The starting design was a 64-residue minibinder that sat against a pectinesterase from Pseudomonadota, touching it mainly through loops.

Target sequence: MNPYRRKFLVHGSASITLLALGACTNAPTQPKTGPDALVDPRFTGKAGSPVAGIPTFKSIQEAIDAAPVFASAWQILLRKGRYVEKLNITKSGLQLIGEDRDQTLISFDAYAGQVKPTGGFWGTDGSATLTIRTSDVTLENLTVENNFDYLANAARDRNSPDFIRGSQALAIYLGGQADRCSFRNVKLLGYQDTLCPFVGRAYFERCVIAGNVDFIFGGGQAWFEDCELISRPAGHVTTKVGYVTAPSTHTSKKYGFVFNRCKLSREPGVPDATVALGRPWHPNGAADAIGQSVFLDCWMDAHITTAGWDSMSSTTKLGERVTYTPEDSRFFEYKSAGPGATVSPKRRQLTEAQRSDYTREKVLDGWRPA

Starting binder: MDLDGLTAKEALEKLRKISPDAELSFNLFGLPKLTARSPKGKKITYYSQSPDDDDLEYSAEEED

Predicted starting complex, target first:
């Protein structure tokens, strides 16, 4: 019930022994480096029983629960398969590594308006298939999906009792004390609100991220390297299909979301000029949530609107609507290419001198992802 | 009660006509939450479910 009552025990921090990486395969005396845990959906043994000397589990959550509370690098290898799990990581230093990006799938279908088993709605953050609330977590070579059927719901009559309200359905939420989280060759799949780097620093390399409305949103600092951002259809909606980003970056932070050499593409059924690069999210109407999205050397297809950016309303603490504009936000591009790369006064361009301030080192405040 | 399309301030004013002690609060993401009591005295909570510019949608949960 209360995960924060766990003892802080550090067992076998011998994960430090992972320092013993040797030369190529021709050296028979090279130190063995292998995973600290193995997850296989076909495993039928007692949880933690070894397979070839490695503690083995049927579920990912069991392997997470068996990990030490604090680790410098605790490697959990996921065999190919479909894992229907809603995961929570509060232990630092965990590394989840799939056998194959496309065939190692973590999937769940919670949505914001859904009632929890314990009562009350999940809410936006609670809908995440994978929640990370700690530091130094790494994901590699796997897919995380929220497979809530957004399109089936969009096809429902809004007056039907079957129509679902609160269709935010996250694949990943980075909240709480999240910081220094890395994602390499990871696929993130959803519709509305797929990826929420809400706090802290995150690094995405060679990732595929798919969604429609605000599918990358939050107040954190994130560097995206060589990623593909895929816009998905929103059902019968034909004029404002989606928004790639909705940053809420606080004014005390120089950086928000920075996309370097990314590709903005679309699934079939997304019309030309129907998706904005971003809109400014101001939770509680907070004037000091001046969001930043910056696209550097990105290629973009014709689904990106000519104006590039859109306004966004929020509700103040007095319950009133206020609208924030891209002109008052930190939205920039540099050398955008492709059919969606329209030249417009609304699409502010960095100078070369300004572009030099948007480096991975500066955005990540000196953190070097492992 | 149908609160769709109303700002949170308008929704609160509407609820207060039948539940004078209705209250407005907010979640971590800045979405409105309104609490009121039905004529039978049961607590009803209305949650805003959409941050969209033009659509203000509410979901209701009734409890004792």
């Amino acid at each position: 019930m209360n995960p924060y009552r766990r003892k802080f025990l550090v067992h076998g921090s011998a994960s430090i022994t992972l320092l013993a990486l040797g030369a190529c395969t021709n050296a028979p005396t090279q130190p063995k480096t292998g995973p600290d845990a193995l997850v296989d959906p076909r495993f039928t043994g007692k949880a933690g029983s070894p397979v070839a000397g490695i503690p083995t589990f049927k579920s990912i959550q069991e392997a997470i629960d068996a990990a030490p509370v604090f680790a410098s690098a605790w490697q959990i290898l996921l065999r190919k398969g479909r894992y229907v799990e809603k995961l929570n990581i509060t232990k630092s230093g965990l590394q989840l590594i799939g056998e194959d990006r496309d065939q190692t799938l973590i999937s769940f279908d919670a949505y914001a308006g859904q009632v929890k088993p314990t009562g009350g709605f999940w809410g936006t953050d609670g809908s995440a298939t994978l929640t990370i609330r700690t530091s130094d977590v790494t994901l590699e070579n796997l897919t995380v999906e929220n497979n809530f059927d957004y399109l089936a719901n969009a096809a429902r009559d809004r007056n039907s009792p079957d129509f679902i309200r609160g269709s935010q359905a996250l694949a990943i939420y980075l909240g709480g004390q999240a910081d220094r989280c890395s994602f390499r060759n990871v696929k993130l799949l959803g519709y509305q609100d797929t990826l929420c780097p809400f706090v802290g620093r995150a690094y995405f390399e060679r990732c595929v991220i798919a969604g429609n409305v605000d599918f990358i949103f939050g107040g954190g600092q994130a560097w995206f390297e060589d990623c593909e951002l895929i816009s998905r259809p929103a059902g019968h909606v034909t004029t404002k299909v989606g928004y790639v980003t909705a940053p809420s970056t606080h004014t005390s932070k120089k950086y928000g979301f920075v996309f370097n050499r990314c590709k903005l593409s679309r699934e079939p059924g997304v019309p030309d000029a129907t998706v904005a690069l971003g809109r400014p999210w101001h939770p509680n109407g907070a004037a000091d949530a001046i969001g930043q999205s910056v696209f550097l050397d990105c290629w973009m297809d014709a689904h990106i609107t000519t104006a590039g950016w859109d306004s966004m309303s929020s509700t103040t603490k007095l319950g009133e609507r206020v609208t924030y504009t891209p002109e008052d936000s930190r939205f920039f591009e540099y050398k955008s290419a492709g059919p969606g790369a329209t030249v417009s006064p609304k699409r502010r361009q960095l100078t070369e001198a300004q572009r030099s301030d948007y480096t991975r080192e500066k955005v990540l405040d000196g953190w070097r992802p492992a | 009660m149908d609160l769709d399309g109303l700002t949170a301030k308008e929704a609160l004013e509407k609820l207060r006509k039948i539940s004078p002690d209705a209250e407005l609060s907010f979640n971590l993401f800045g979405l409105p939450k309104l609490t009121a009591r039905s004529p039978k005295g049961k607590k009803i909570t209305y949650y805003s479910q959409s941050p969209d510019d033009d659509d203000l949608e509410y979901s209701a949960e009734e409890e004792d």

Binder Phe29 lay among target Tyr173, Phe198, Phe217 and Trp281, while binder Phe26 rested on target Thr315, Thr316 and Lys317. The binder loop from Gln49 to Glu57 ran past several target arginines. All structures and changes in binding described here were computed, and none was checked by experiment.

In trial 1, L28F/E57H/A60M appeared to impair predicted binding. Binder Leu28 had rested on target Phe198, and binder Glu57 had paired with target Arg158. The variant could not be placed reliably, so its contacts offered no explanation.

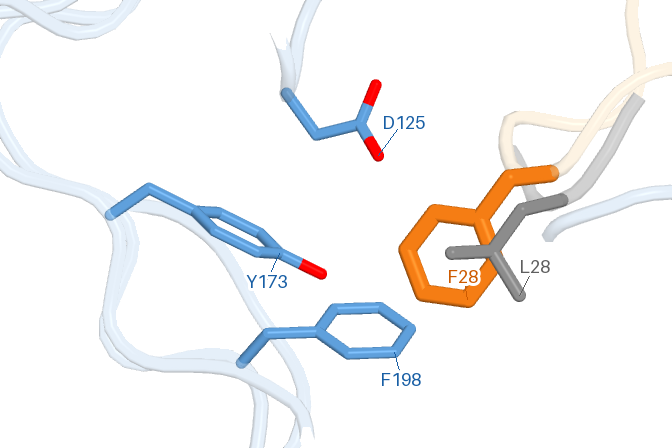
L28F near target Asp125, Tyr173 and Phe198, with the old side chain gray, the new one orange and target residues blue. Dashes in these pictures mark polar contacts in a single prediction; the description keeps to bonds found in a majority of the models.

With L24K/S50T/Y58N installed in trial 2, the design was predicted to be an inferior binder. All three original residues had only grazed the target, and the new pose was uncertain, leaving the loss unexplained. The starting design remained the baseline.

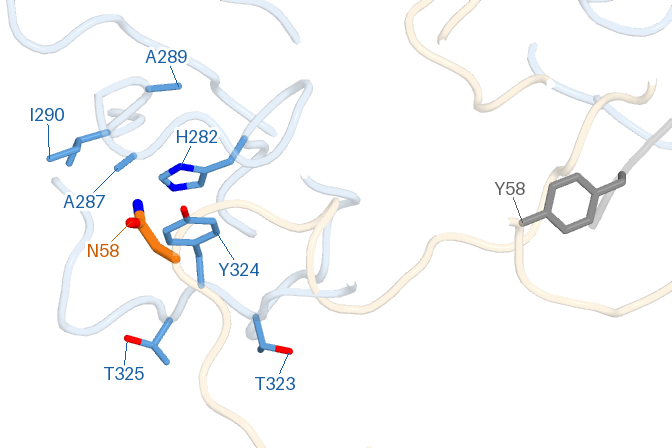
Y58N laid onto the earlier design's pose, with target His282, Ile290 and Tyr324.

In trial 3, our model estimated that Q49M boosted binding greatly. Binder Met49 kept the glutamine's contacts with target Arg165 and Gly166 and its backbone hydrogen bond to Gln168, and also reached target Phe121. A flexible, nonpolar side chain probably suited that aromatic ring better than an amide. Binder Glu57 also gained a salt bridge to target Arg165. This became the baseline.

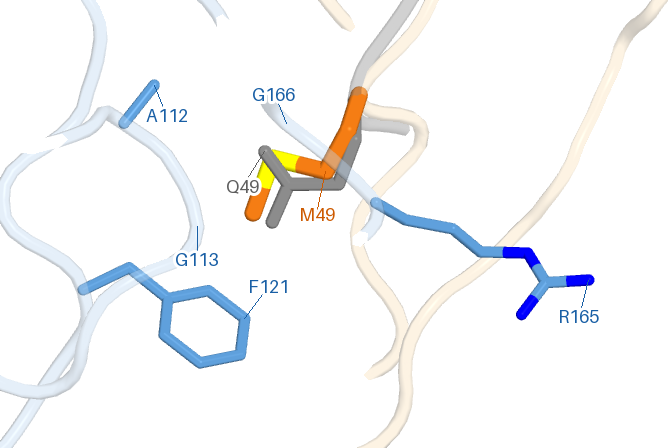
Q49M with target Phe121, Arg165 and Gly166.

Trial 4 examined E57D, and predicted binding was essentially unaffected. The shorter acid still touched target Arg165 but lost its salt bridges to Arg158 and Arg165. Either these added little, or a new backbone hydrogen bond from binder Tyr58 to target Arg165 compensated. The mutation was not kept.

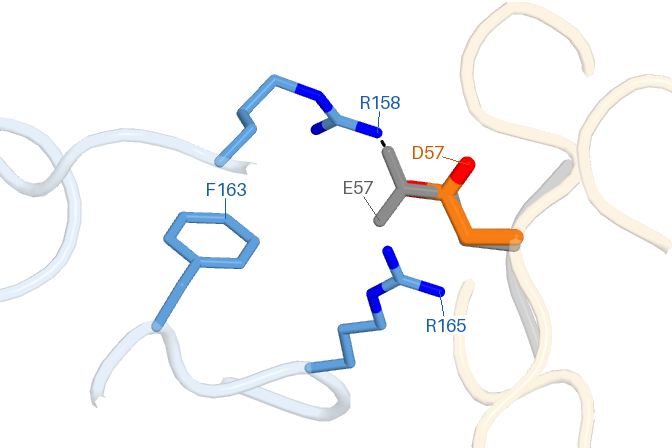
E57D with target Arg158, Phe163 and Arg165.

With L28R/D52S/D53A in trial 5, the binder was predicted to bind more tightly. Binder Arg28 traded contact with target Phe198 for a salt bridge to Asp125, though close to the like-charged Arg133. Removing the binder's two aspartates cost salt bridges to target Arg279 and Arg321, but Ala53 settled against target Ser313, Ser314 and Arg321, bonding backbone to backbone with Ser313. Close fit may have mattered more than charge there. All three mutations entered the baseline.

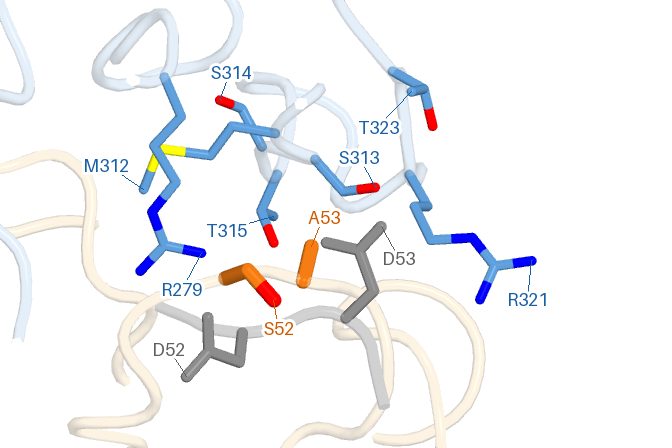
D52S/D53A with target Arg279, Ser313, Ser314 and Arg321.

In trial 6, K9R/M49L/D54H appeared to impair modelled binding severely. Binder Arg9 reproduced the lysine's contacts, but Leu49 missed target Ala112, which the methionine reached in this baseline. Binder His54 lost the aspartate's hydrogen bonds to target Ser313 and Arg321, and neighboring Ala53 lost its backbone bond. A loosened loop was a plausible cause.

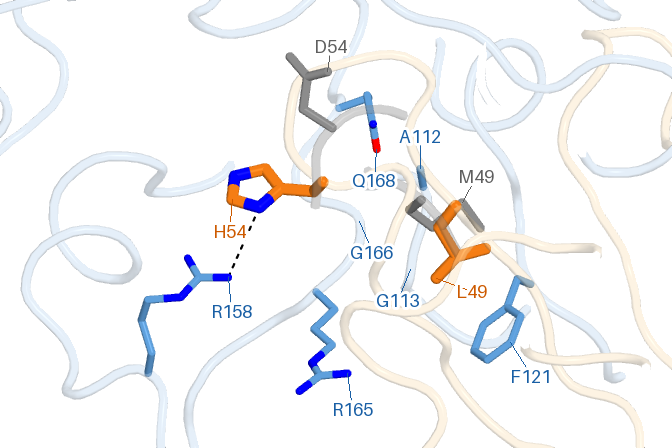
M49L/D54H with target Ala112, Phe121, Arg158 and Gln168.

With A8Y/F26E/A53T installed in trial 7, the design was expected to be a far inferior binder. Both binder alanines had made backbone bonds to the target, at Gly319 and Ser313, and binder Phe26 had covered target Thr315 to Lys317. Crowding or loss of the ring could have been responsible, but no dependable pose emerged to support either idea.

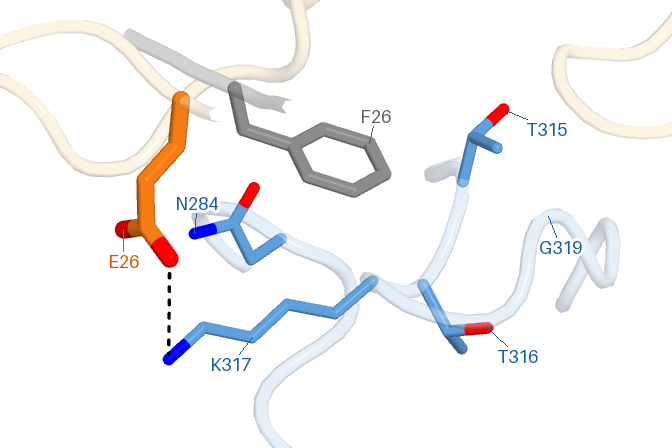
F26E with target Asn284, Thr315, Thr316 and Lys317.

In trial 8, our model estimated that P51K/E57I boosted binding. Where the proline had made little contact, binder Lys51 lay along target Phe217, Trp281 and Met312 and formed salt bridges with Asp193 and Asp214. Lysine's greasy stem and charged tip seemed well matched to this aromatic, acidic pocket. Binder Ile57 gave up a salt bridge but leaned on target Arg158 and Arg165, while binder Gly30 gained a backbone bond to target Asn284. The pair joined the baseline.

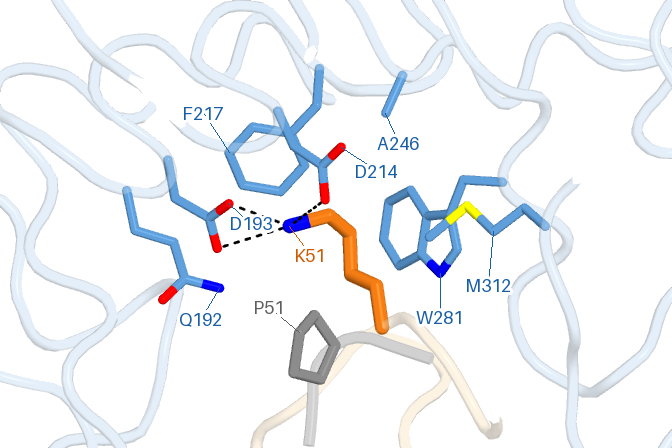
P51K with target Asp193, Asp214, Phe217 and Trp281.

Trial 9 examined F29L/S50T/K51Y, and predicted binding was sharply diminished. Binder Leu29 fell short of target Tyr173, Cys196 and Phe217. Binder Tyr51 hydrogen-bonded to target Thr124 but lost both of the lysine's salt bridges. Position 50 stayed marginal, so the other two mutations were the likelier causes.

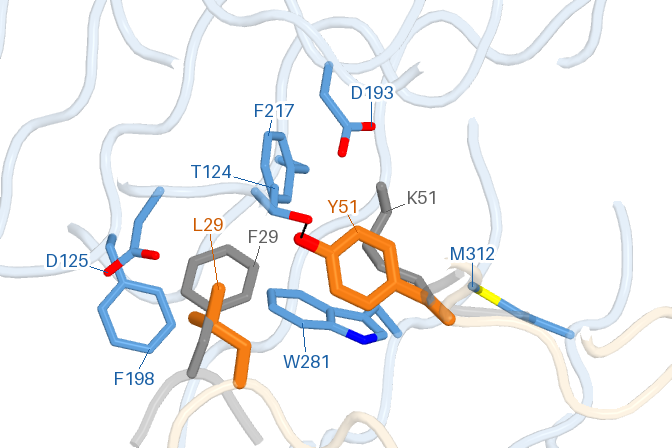
F29L/K51Y with target Thr124, Asp193, Phe198, Phe217 and Trp281.

With P32T in trial 10, the binder appeared in the model to bind less tightly. The proline had nestled against target Thr315, which the threonine hardly reached, and binder Gly30 lost its bond to target Asn284. Proline's rigidity may have held this stretch in place.

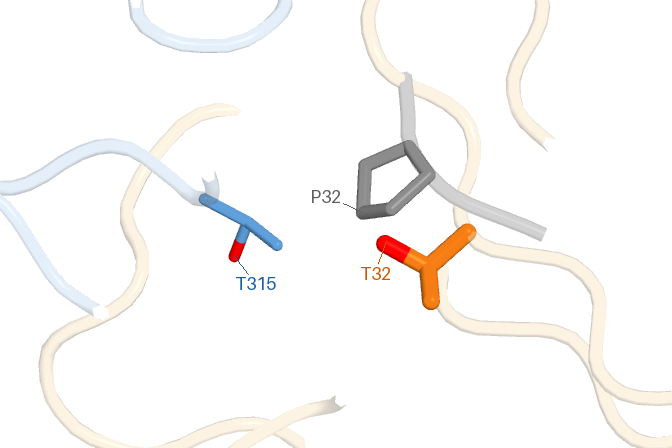
P32T with target Thr315.

In trial 11, A53D appeared to impair predicted binding. The restored aspartate kept the alanine's contacts and added hydrogen bonds to target Thr315, while binder Ala8 lost its backbone bond to target Gly319. The local contacts did not explain the decline, though stripping water from a charged group may have cost more than the new bonds returned.

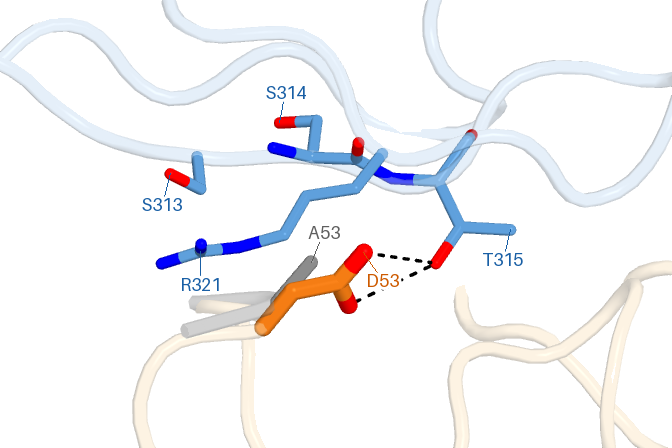
A53D with target Ser313, Ser314, Thr315 and Arg321.

With T7S/S50A/S59V installed in trial 12, the design was predicted to be a roughly equivalent binder. Binder positions 7 and 50 remained peripheral, and Val59 kept the serine's contact with target Phe121 while adding Arg165. Contacts lost elsewhere, at target Asn284 and Cys196, may have offset that gain. The baseline was unchanged.

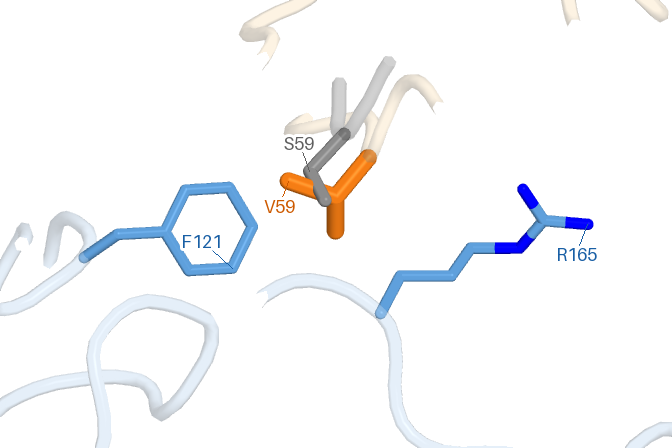
S59V with target Phe121 and Arg165.

In trial 13, our model estimated that F26S/Y47F greatly diminished binding. Binder Phe47 met target Phe121 as the tyrosine had. Binder Ser26, however, replaced the ring's broad contact across target Asn284 and Thr315 to Lys317 with just a hydrogen bond to Asn284, making it the more probable cause.

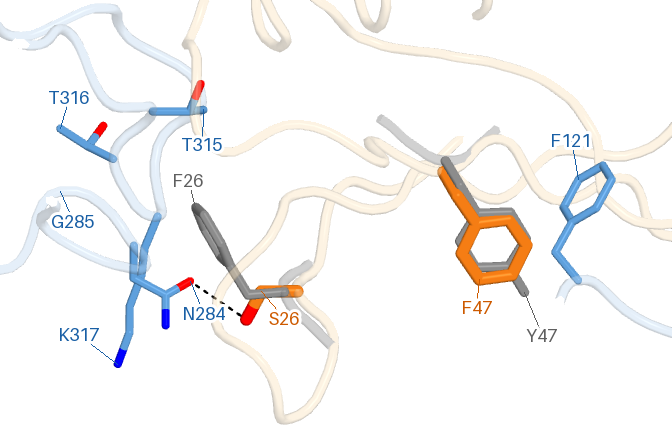
F26S/Y47F with target Phe121, Asn284, Thr315 and Lys317.

Trial 14 examined F26I/A53D/S59D, and computed binding was much diminished. Of the ring's former partners, binder Ile26 retained only target Lys317, and nearby binder Gly30 and Pro32 lost contacts too. Binder Asp53 gained a salt bridge to target Arg321, and Asp59 added contact with target Arg165. Lost aromatic packing probably compounded the penalty already seen for A53D alone.

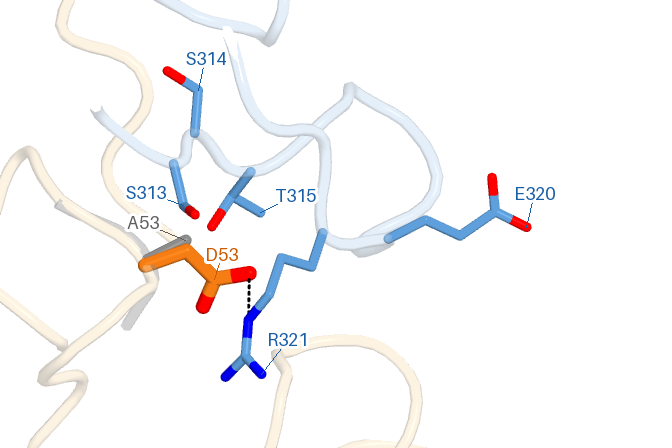
A53D with target Ser313, Thr315, Glu320 and Arg321.

With D4N/F29Y in trial 15, the binder was predicted to bind less tightly. Binder Asn4 lost the aspartate's salt bridge to target Arg165. Binder Tyr29 hydrogen-bonded to target Asp125 and Tyr173 but drew away from Thr124, Cys196 and Phe217. Either the missing charge or the poorer fit could have accounted for the result.

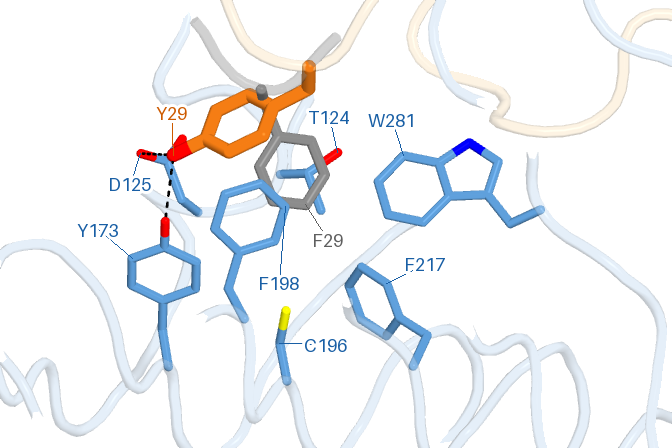
F29Y with target Asp125, Tyr173, Cys196 and Phe217.

The best design was the baseline set in trial 8. It carried L28R/Q49M/P51K/D52S/D53A/E57I and was predicted to bind far better than the start, with a confidently modelled interface.

Final binder: MDLDGLTAKEALEKLRKISPDAELSFNRFGLPKLTARSPKGKKITYYSMSKSADDLIYSAEEED

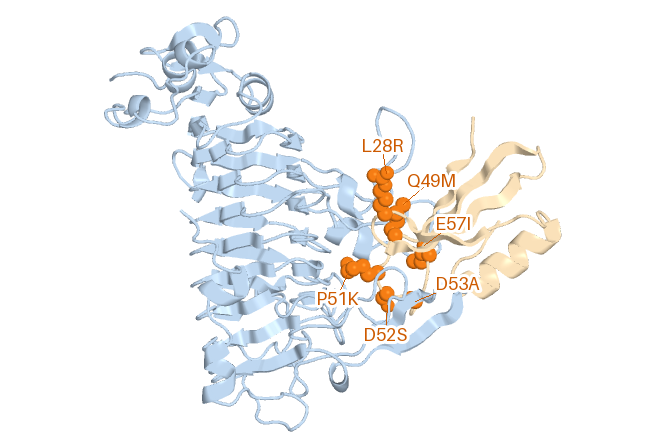
The final complex, with the target pale blue, the binder pale orange and side chains that differ from the start as orange spheres.

Overall, the predictions favored phenylalanine at binder position 29, in the target's aromatic pocket, and at 26, across target Thr315 to Lys317. They also favored methionine at 49 against target Phe121, and lysine at 51 reaching target Asp193 and Asp214. Binder Pro32 and a small, neutral Ala53 supported the fit along target Ser313 to Thr315. Single mutations backed the choices at 32, 49 and 53, whereas those at 26, 29 and 51 were inferred from combinations. Binder positions 7, 50, 57 and 59 tolerated some variation. The changes to avoid were removing either phenylalanine ring, replacing the lysine or that proline, and putting an acid at 53, even when new polar contacts came in exchange.